# A nanobody against a bacterial anti-sigma factor antagonist

Target sequence: MAELNIKERQAGDVVILDMGGRITIGEGSVTLRTAIRRLLEEGKKRILLNLAGVGYIDSSGIGELVSSYTAIGKEGGQLKLLNLTQKLQDLLAITKLLTVFDVYESETEALNSYK

Starting nanobody: QVQLVESGGALVQPGGSLRLSCAASGFTSSIRSYRWYRQAPGKEREWVAAINIGIDRITYEDSVKGRFTISRDDARNTVYLQMNSLKPEDTAVYYCAASERYLSRISRDPSLFKHWGQGTQVTVSS

Co-folded model of the target and the binder:
């Protein structure tokens, strides 16, 4: 089973979460929620999700992405997405969320967008 | 392999109209988006308009809003740029680009596109 794993990096004020596995009901969604909650408690408000290693997301995972986006926004921060797999991109397009999130294909461009 | 061929560029008077075409051929089933760029003499290439296939997301650069319209004919695999009320500052080589990715509202960097046409010259005489 490919559970969600998250490796954290820092680039200036931006925390980059390198993610691999699945964002699904149960452990995947909880892992993401827990990571975001901790970062917000630490005052980290500029968060970039690197989704290159995320192969699947279900409706609970979509809900968690939206909830994280909203929670970070309420703290005056920004959640942005990087390197969606083709599957995830198609899913976000069909659910009309691709226009909601700021999505990047270049880490450098994404980091510059927080300025 | 995807090939893009632009056509329709011409010399027109200010206030005139042109319709550019970008005909796509080859392995086009994987294409998710098209974008028009232009490059004026002495300037960097800039985006003009973008369309995501099937999700009704169309965006325009501010200076062309209300004057230019991007559209697509699925049956012909052709993307159009209808340019109305043309101004001398619209003079440029216009390029069609295609991507296997849907375009976000943020990503405008031309280096992210691997499929480009040869360009078509639009000249608006003052």
């Amino acid at each position: 089973m490919a559970e969600l794993n998250i490796k954290e990096r820092q680039a200036g004020d931006v925390v980059i979460l390198d993610m691999g596995g699945r964002i699904t009901i149960g452990e995947g969604s909880v892992t993401l929620r827990t990571a975001i909650r901790r970062l917000l408690e630490e005052g980290k408000k500029r968060i970039l999700l690197n989704l290159a290693g995320v192969g699947y997301i279900d409706s609970s995972g979509i809900g968690e992405l939206v909830s994280s986006y909203t929670a970070i926004g309420k703290e005056g921060g920004q959640l942005k997405l990087l390197n969606l797999t083709q599957k995830l991109q198609d899913l976000l397009a069909i659910t009309k969320l691709l226009t909601v999130f700021d999505v990047y294909e270049s880490e450098t461009e994404a980091l510059n967008s927080y300025k | 392999q995807v090939q893009l061929v632009e056509s329709g560029g011409a010399l027109v008077q200010p206030g005139g109209s042109l319709r550019l075409s970008c005909a796509a051929s080859g392995f086009t089933s994987s294409i998710r988006s098209y974008r028009w760029y232009r490059q004026a003499p002495g300037k960097e290439r800039e985006w003009v308009a973008a369309i995501n296939i099937g999700i009704d997301r169309i965006t325009y650069e501010d200076s062309v809003k209300g004057r230019f319209t991007i559209s697509r004919d699925d049956a012909r695999n052709t993307v159009y740029l209808q340019m109305n009320s043309l101004k001398p500052e619209d003079t440029a080589v216009y390029y069609c680009a295609a991507s296997e990715r849907y375009l976000s509202r943020i990503s405008r960097d031309p280096s992210l596109f691997k499929h480009w046409g040869q360009g078509t010259q639009v000249t608006v005489s003052s």

The site on the anti-sigma factor antagonist spans a helix bearing Gln86, Gln89, Asp90 and Ala93, loop residues including Leu84 and much of Leu98 to Glu105, and helical Glu109. The binder meets it mainly through CDR3, its third binding loop. Numbering is sequential along each chain and follows no antibody scheme.

All structures and binding outcomes here are computed predictions, not measurements. Each candidate mutates the parent sequence, the best binder so far.

## CDR3 across the site

Binder Ile106 rests against target Asp102 and Tyr104. What consequence does p.Ile106Ala have for binding?

Result: Predicted binding becomes stronger, and this becomes the parent sequence. Alanine touches the same residues, suggesting that isoleucine's extra bulk is unnecessary.

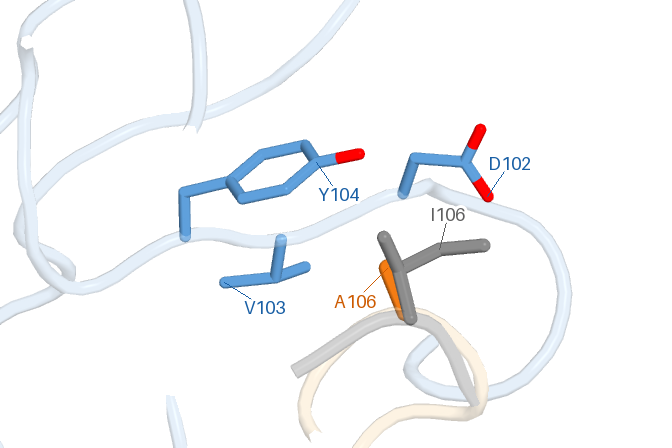
The p.Ile106Ala site, with the old side chain gray, the new one orange, and target Asp102, Val103 and Tyr104 blue. The close-ups each come from a single predicted structure, whose polar contacts are dashed; some don't hold up in repeat predictions, and the text doesn't count them.

Binder Ile53, in CDR2, has no stable target contact, while Ala106 touches target Asp102 and Tyr104. Is binding diminished in the p.Ile53Val/p.Ala106Gly variant?

Result: No; it is predicted to be enhanced, and both mutations carry forward. Val53 makes no lasting contact. Gly106 forms a backbone hydrogen bond with target Val103, while binder Ser104 loses its bond there and binder Arg32 reaches target Gln86. Glycine may let the loop resettle, but neither mutation is isolated here.

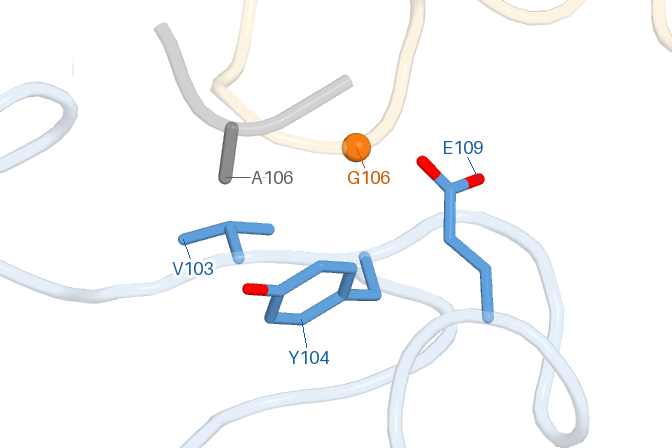
The p.Ala106Gly site near target Val103, Tyr104 and Glu109, with the old binder overlaid on the new pose.

Binder Tyr102 lies against target Gln89, Asp90, Ala93 and Leu98, and its backbone hydrogen-bonds to that glutamine. Does p.Tyr102Ser help or hurt?

Result: It hurts predicted binding greatly and is discarded. No reliable binding pose emerges, probably because serine cannot cover the surface beneath the ring.

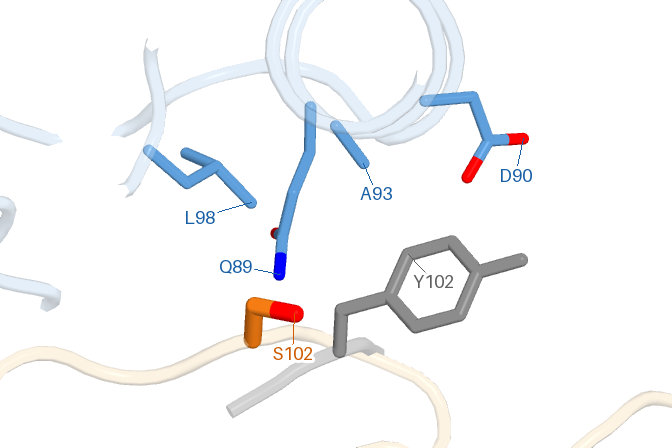
The p.Tyr102Ser site with target Gln89, Asp90, Ala93 and Leu98.

Binder Leu112, late in CDR3, has no consistent target contact in this parent sequence. What consequence does p.Leu112Ser have?

Result: Essentially none; predicted binding is about unchanged, and leucine stays. Serine also lacks a stable contact, which may explain the tolerance, although binder Ser104 and Arg105 gain hydrogen bonds to the target backbone.

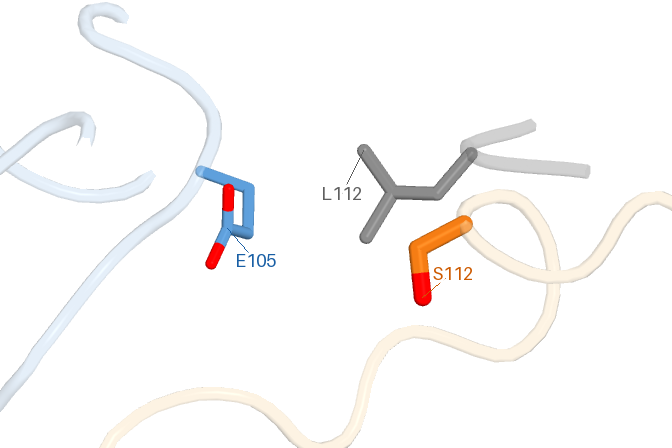
The p.Leu112Ser site with target Glu105.

## CDR2 and CDR3 around target Thr99 and Gln86

Binder Arg57, in CDR2, touches target Thr99. In CDR3, Glu100 grazes target Gln86 and Pro110 has no stable contact. Is binding diminished in the p.Arg57Leu/p.Glu100Asp/p.Pro110Glu variant?

Result: Yes, predicted binding is diminished, and the parent sequence stands. Leu57 contacts target Leu98 and Thr99, and the Asp100 backbone bonds to target Gln86. Binder Arg101 shifts a hydrogen bond from target Gln86 to Gln89 but loses its packing there. These mixed changes do not clearly explain the decline.

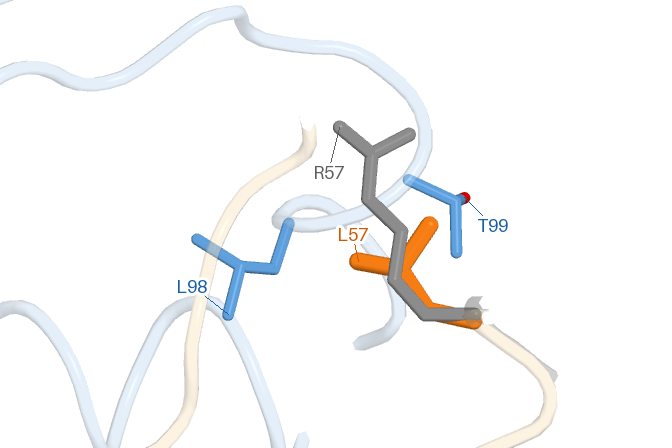
The p.Arg57Leu site near target Leu98 and Thr99, with the old binder overlaid on the new pose.

Binder Arg101 contacts target Leu84, Gln86 and Gln89 and forms a salt bridge with target Glu105. Binder Tyr102 covers the helix, and Arg57 touches target Thr99. Does p.Arg57Val/p.Arg101Tyr/p.Tyr102Thr help or hurt?

Result: It hurts modelled binding severely and is dropped. The binder cannot be placed with confidence. Losing the ring at 102 could suffice, as the serine candidate suggests, though losing the charge at 101 may contribute.

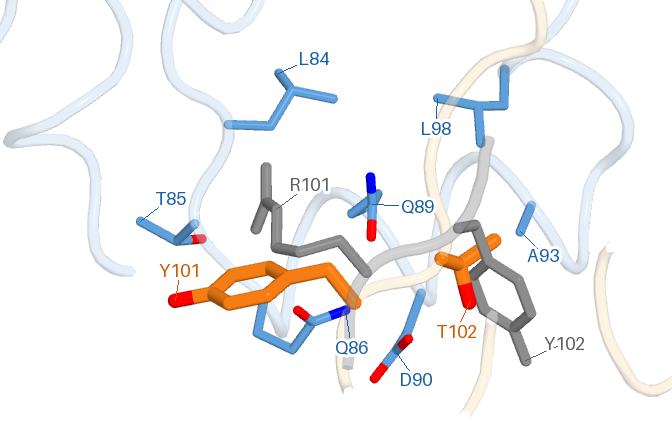
The p.Arg101Tyr/p.Tyr102Thr sites, overlaid on the earlier pose, near target Leu84, Gln86, Gln89, Asp90 and Ala93.

Binder Arg57 touches target Thr99, Arg105 pairs with the charge of target Asp102, and Gly106 bonds to the backbone of target Val103. What consequence does p.Arg57Gln/p.Arg105Pro/p.Gly106Ala have?

Result: Predicted binding becomes much stronger, giving a new parent sequence. Gln57 and Pro105 sit against target Thr99, and Ala106 against target Asp102 and Tyr104. Binder Glu100 and Arg101 gain hydrogen bonds to target Gln86 and Gln89 respectively, binder Leu103 meets target Glu105, and binder Asp109 escapes its charge repulsion with target Glu109. Proline and alanine restrict the backbone and may hold CDR3 in a shape worth more than the lost salt bridge, though no mutation earns sole credit.

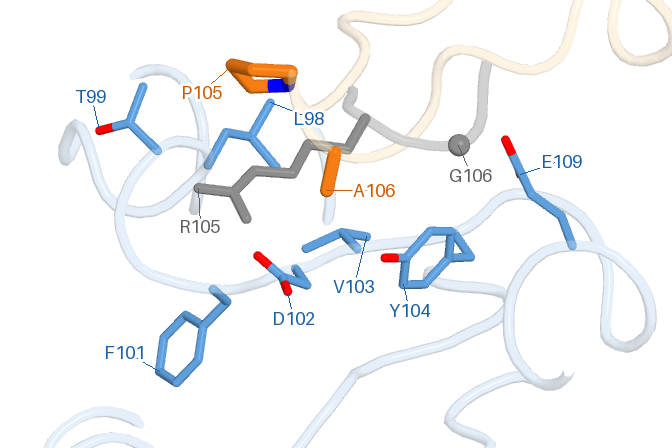
The p.Arg105Pro/p.Gly106Ala sites with target Thr99, Asp102, Val103 and Tyr104.

## CDR3 along the target loop

Binder Arg101 links target Leu84, Gln89 and Glu105. Binder Ser104 nestles against target Leu98 and Val103, hydrogen-bonding to their backbones. Is binding diminished in the p.Arg101His/p.Ser104Met variant?

Result: Yes, predicted binding is greatly diminished, with no dependable pose, and the candidate is dropped. Histidine lacks arginine's reach and reliable charge, and methionine lacks serine's hydroxyl; either could be responsible.

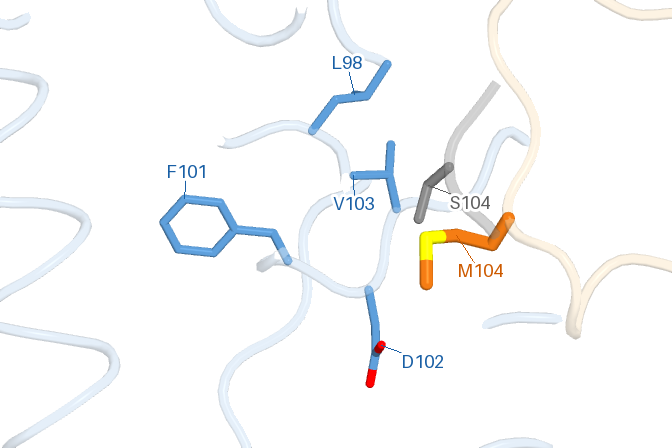
The p.Ser104Met site with target Leu98, Phe101, Asp102 and Val103.

Binder Ala106 again touches target Asp102 and Tyr104. Does p.Ala106Gly alone help or hurt?

Result: It hurts predicted binding, so alanine stays. Glycine only brushes target Tyr104 and Glu109, and binder Glu100 and Arg101 lose their hydrogen bonds to the helix. Glycine's earlier bond to target Val103 does not return, so its value may depend on its neighbours, which now include binder Pro105.

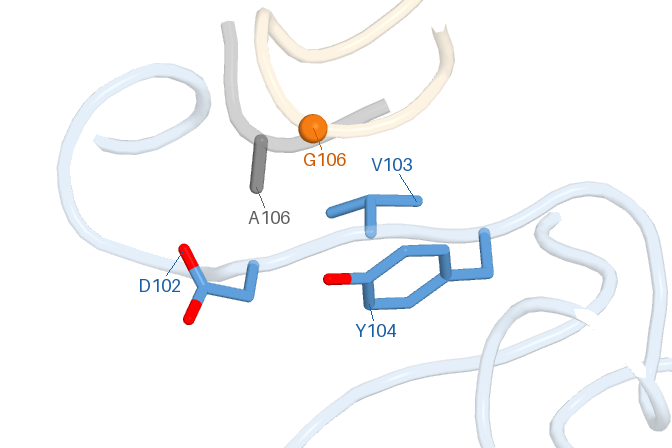
The p.Ala106Gly site with target Asp102, Val103 and Tyr104.

Binder Ser104 bonds to target Leu98 and Val103, and binder Leu112 now leans on target Glu105. What consequence does p.Ser104Asp/p.Leu112Tyr have?

Result: Computed binding becomes much weaker, no trustworthy pose is found, and neither mutation is kept. Aspartate cannot donate serine's hydrogen bond and brings negative charge to an acidic surface, a plausible cause, although tyrosine's bulk may also matter.

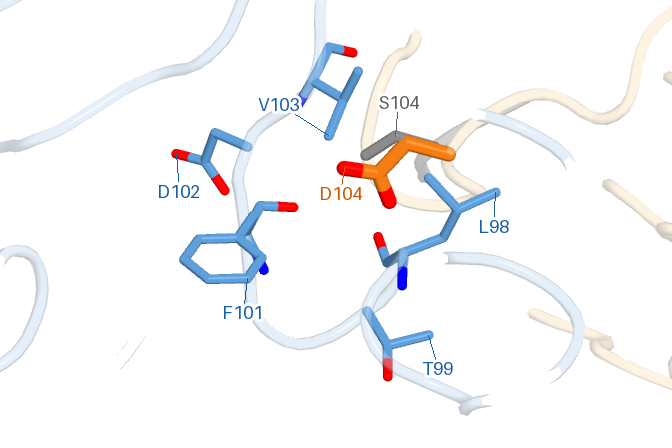
The p.Ser104Asp site, overlaid on the earlier pose, near target Leu98, Asp102 and Val103.

## The acidic patch at target Glu105 and Glu109

With binder Leu112 resting on target Glu105, is binding diminished in the p.Leu112Lys variant?

Result: Yes, predicted binding is diminished, and leucine remains. Lysine forms a salt bridge with target Glu109, but both it and binder Leu103 leave target Glu105. Charged groups must shed water to pair, so the bridge may not repay the lost packing.

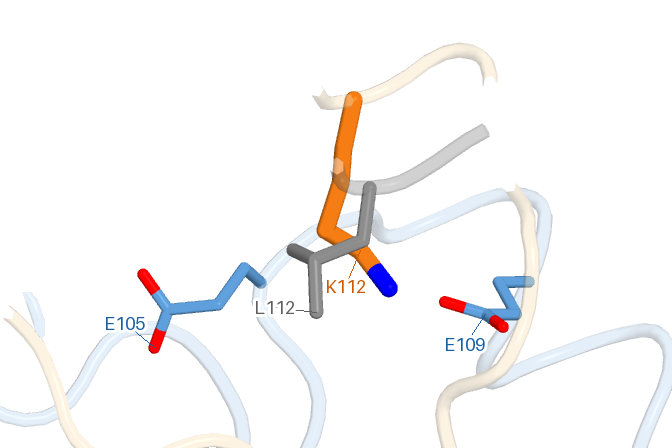
The p.Leu112Lys site with target Glu105 and Glu109.

Binder Ser107 touches target Tyr104 and hydrogen-bonds to target Glu109, while Leu112 meets target Glu105. Does p.Ser107Gly/p.Leu112His help or hurt?

Result: It hurts modelled binding greatly and is set aside. Gly107 merely grazes target Val103, while His112 touches and bonds to target Glu109. Binder Glu100 and Arg101 lose their helix hydrogen bonds, suggesting a wider CDR3 shift that either mutation could cause.

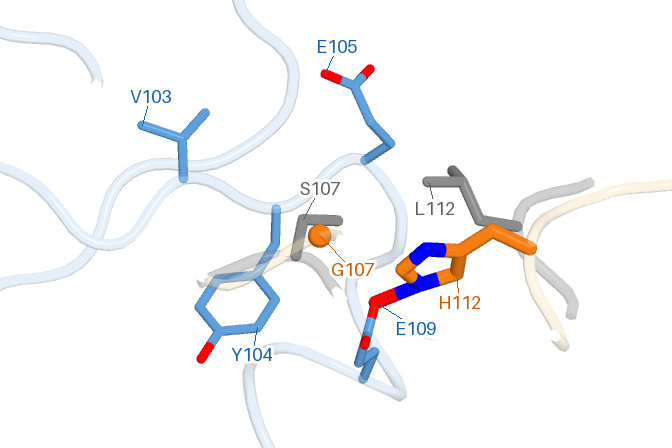
The p.Ser107Gly/p.Leu112His sites with target Val103, Tyr104, Glu105 and Glu109.

Binder Ser107 still contacts target Tyr104 and Glu109. What consequence does p.Ser107Tyr have?

Result: Predicted binding becomes much weaker, so serine stays. Tyrosine lies against target Tyr104, Glu105 and Glu109 without serine's hydrogen bond, and the same helix bonds disappear. The large ring probably displaces the loop.

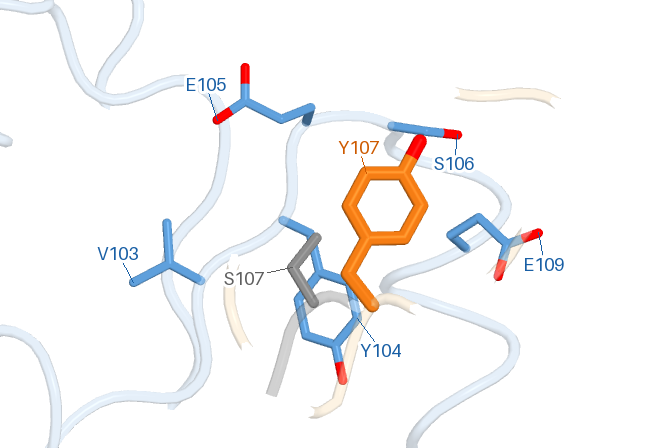
The p.Ser107Tyr site with target Tyr104, Glu105 and Glu109.

## CDR1 and CDR3 at the target helix

Binder Arg32, in CDR1, forms a salt bridge with target Asp90. The binder's Glu100 backbone bonds to target Gln86, and Ser107 contacts target Tyr104 and Glu109. Is binding diminished in the p.Arg32Asn/p.Glu100Tyr/p.Ser107Leu variant?

Result: Yes, predicted binding is sharply diminished, and the parent sequence stands. The pose is uncertain; the lost charge at 32 and hydroxyl at 107 are both plausible contributors.

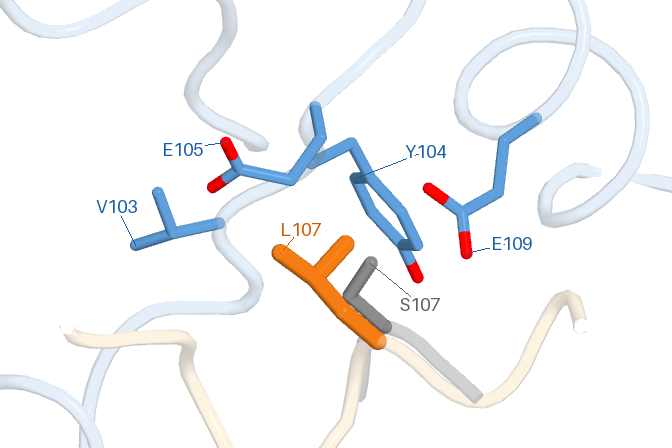
The p.Ser107Leu site, overlaid on the earlier pose, near target Tyr104, Glu105 and Glu109.

Binder Arg32 pairs with target Asp90, while binder Tyr102 covers target Asp90 and Ala93 and bonds through its backbone to target Gln89. Does p.Arg32Lys/p.Tyr102Phe help or hurt?

Result: It hurts predicted binding greatly and is not kept. Both replacements preserve these contacts, which therefore do not explain the loss. Elsewhere, binder Glu100 and Arg101 lose their helix bonds and binder Asp109 again approaches the like charge of target Glu109, perhaps reflecting a shifted loop.

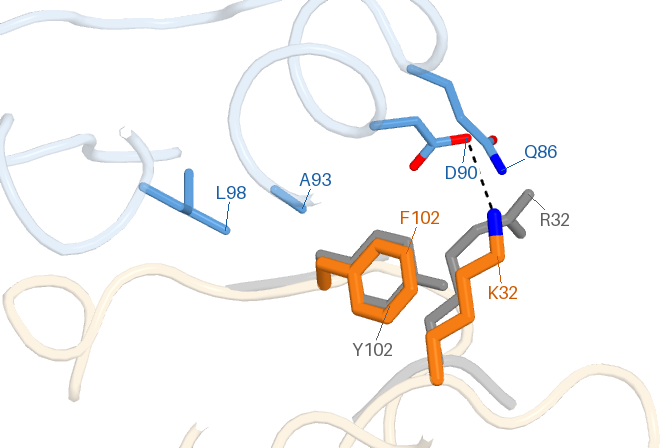
The p.Arg32Lys/p.Tyr102Phe sites with target Gln86, Asp90, Ala93 and Leu98.

## The whole interface

The best design is p.Ile53Val/p.Arg57Gln/p.Arg105Pro/p.Ile106Ala. It has a confidently modelled interface and is predicted to bind far better than the start.

Final sequence: QVQLVESGGALVQPGGSLRLSCAASGFTSSIRSYRWYRQAPGKEREWVAAINVGIDQITYEDSVKGRFTISRDDARNTVYLQMNSLKPEDTAVYYCAASERYLSPASRDPSLFKHWGQGTQVTVSS

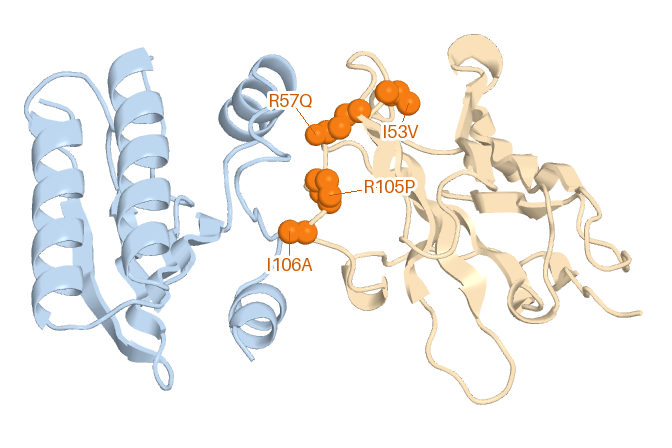
The final complex, with the target pale blue, the binder pale orange and side chains that differ from the start as orange spheres.

At the target helix, the predictions favor binder Tyr102 over target Asp90 and Ala93, binder Arg32 paired with that aspartate, and a long, positive Arg101 spanning target Leu84, Gln89 and Glu105. Along the target loop and at target Glu109, they favor small hydrogen-bonding serines at binder positions 104 and 107, flanking a compact Pro105 and Ala106. Binder Gln57 and Leu112 add packing against target Thr99 and Glu105 respectively. Support for binder positions 32, 57, 101, 104 and 105 comes only from combined mutations.

The predictions disfavor removing the binder's ring at 102, enlarging either serine, placing glycine after Pro105, or trading Leu112's packing for a lysine salt bridge. Overall, they appear to favor a closely fitted CDR3 over added bulk or charge.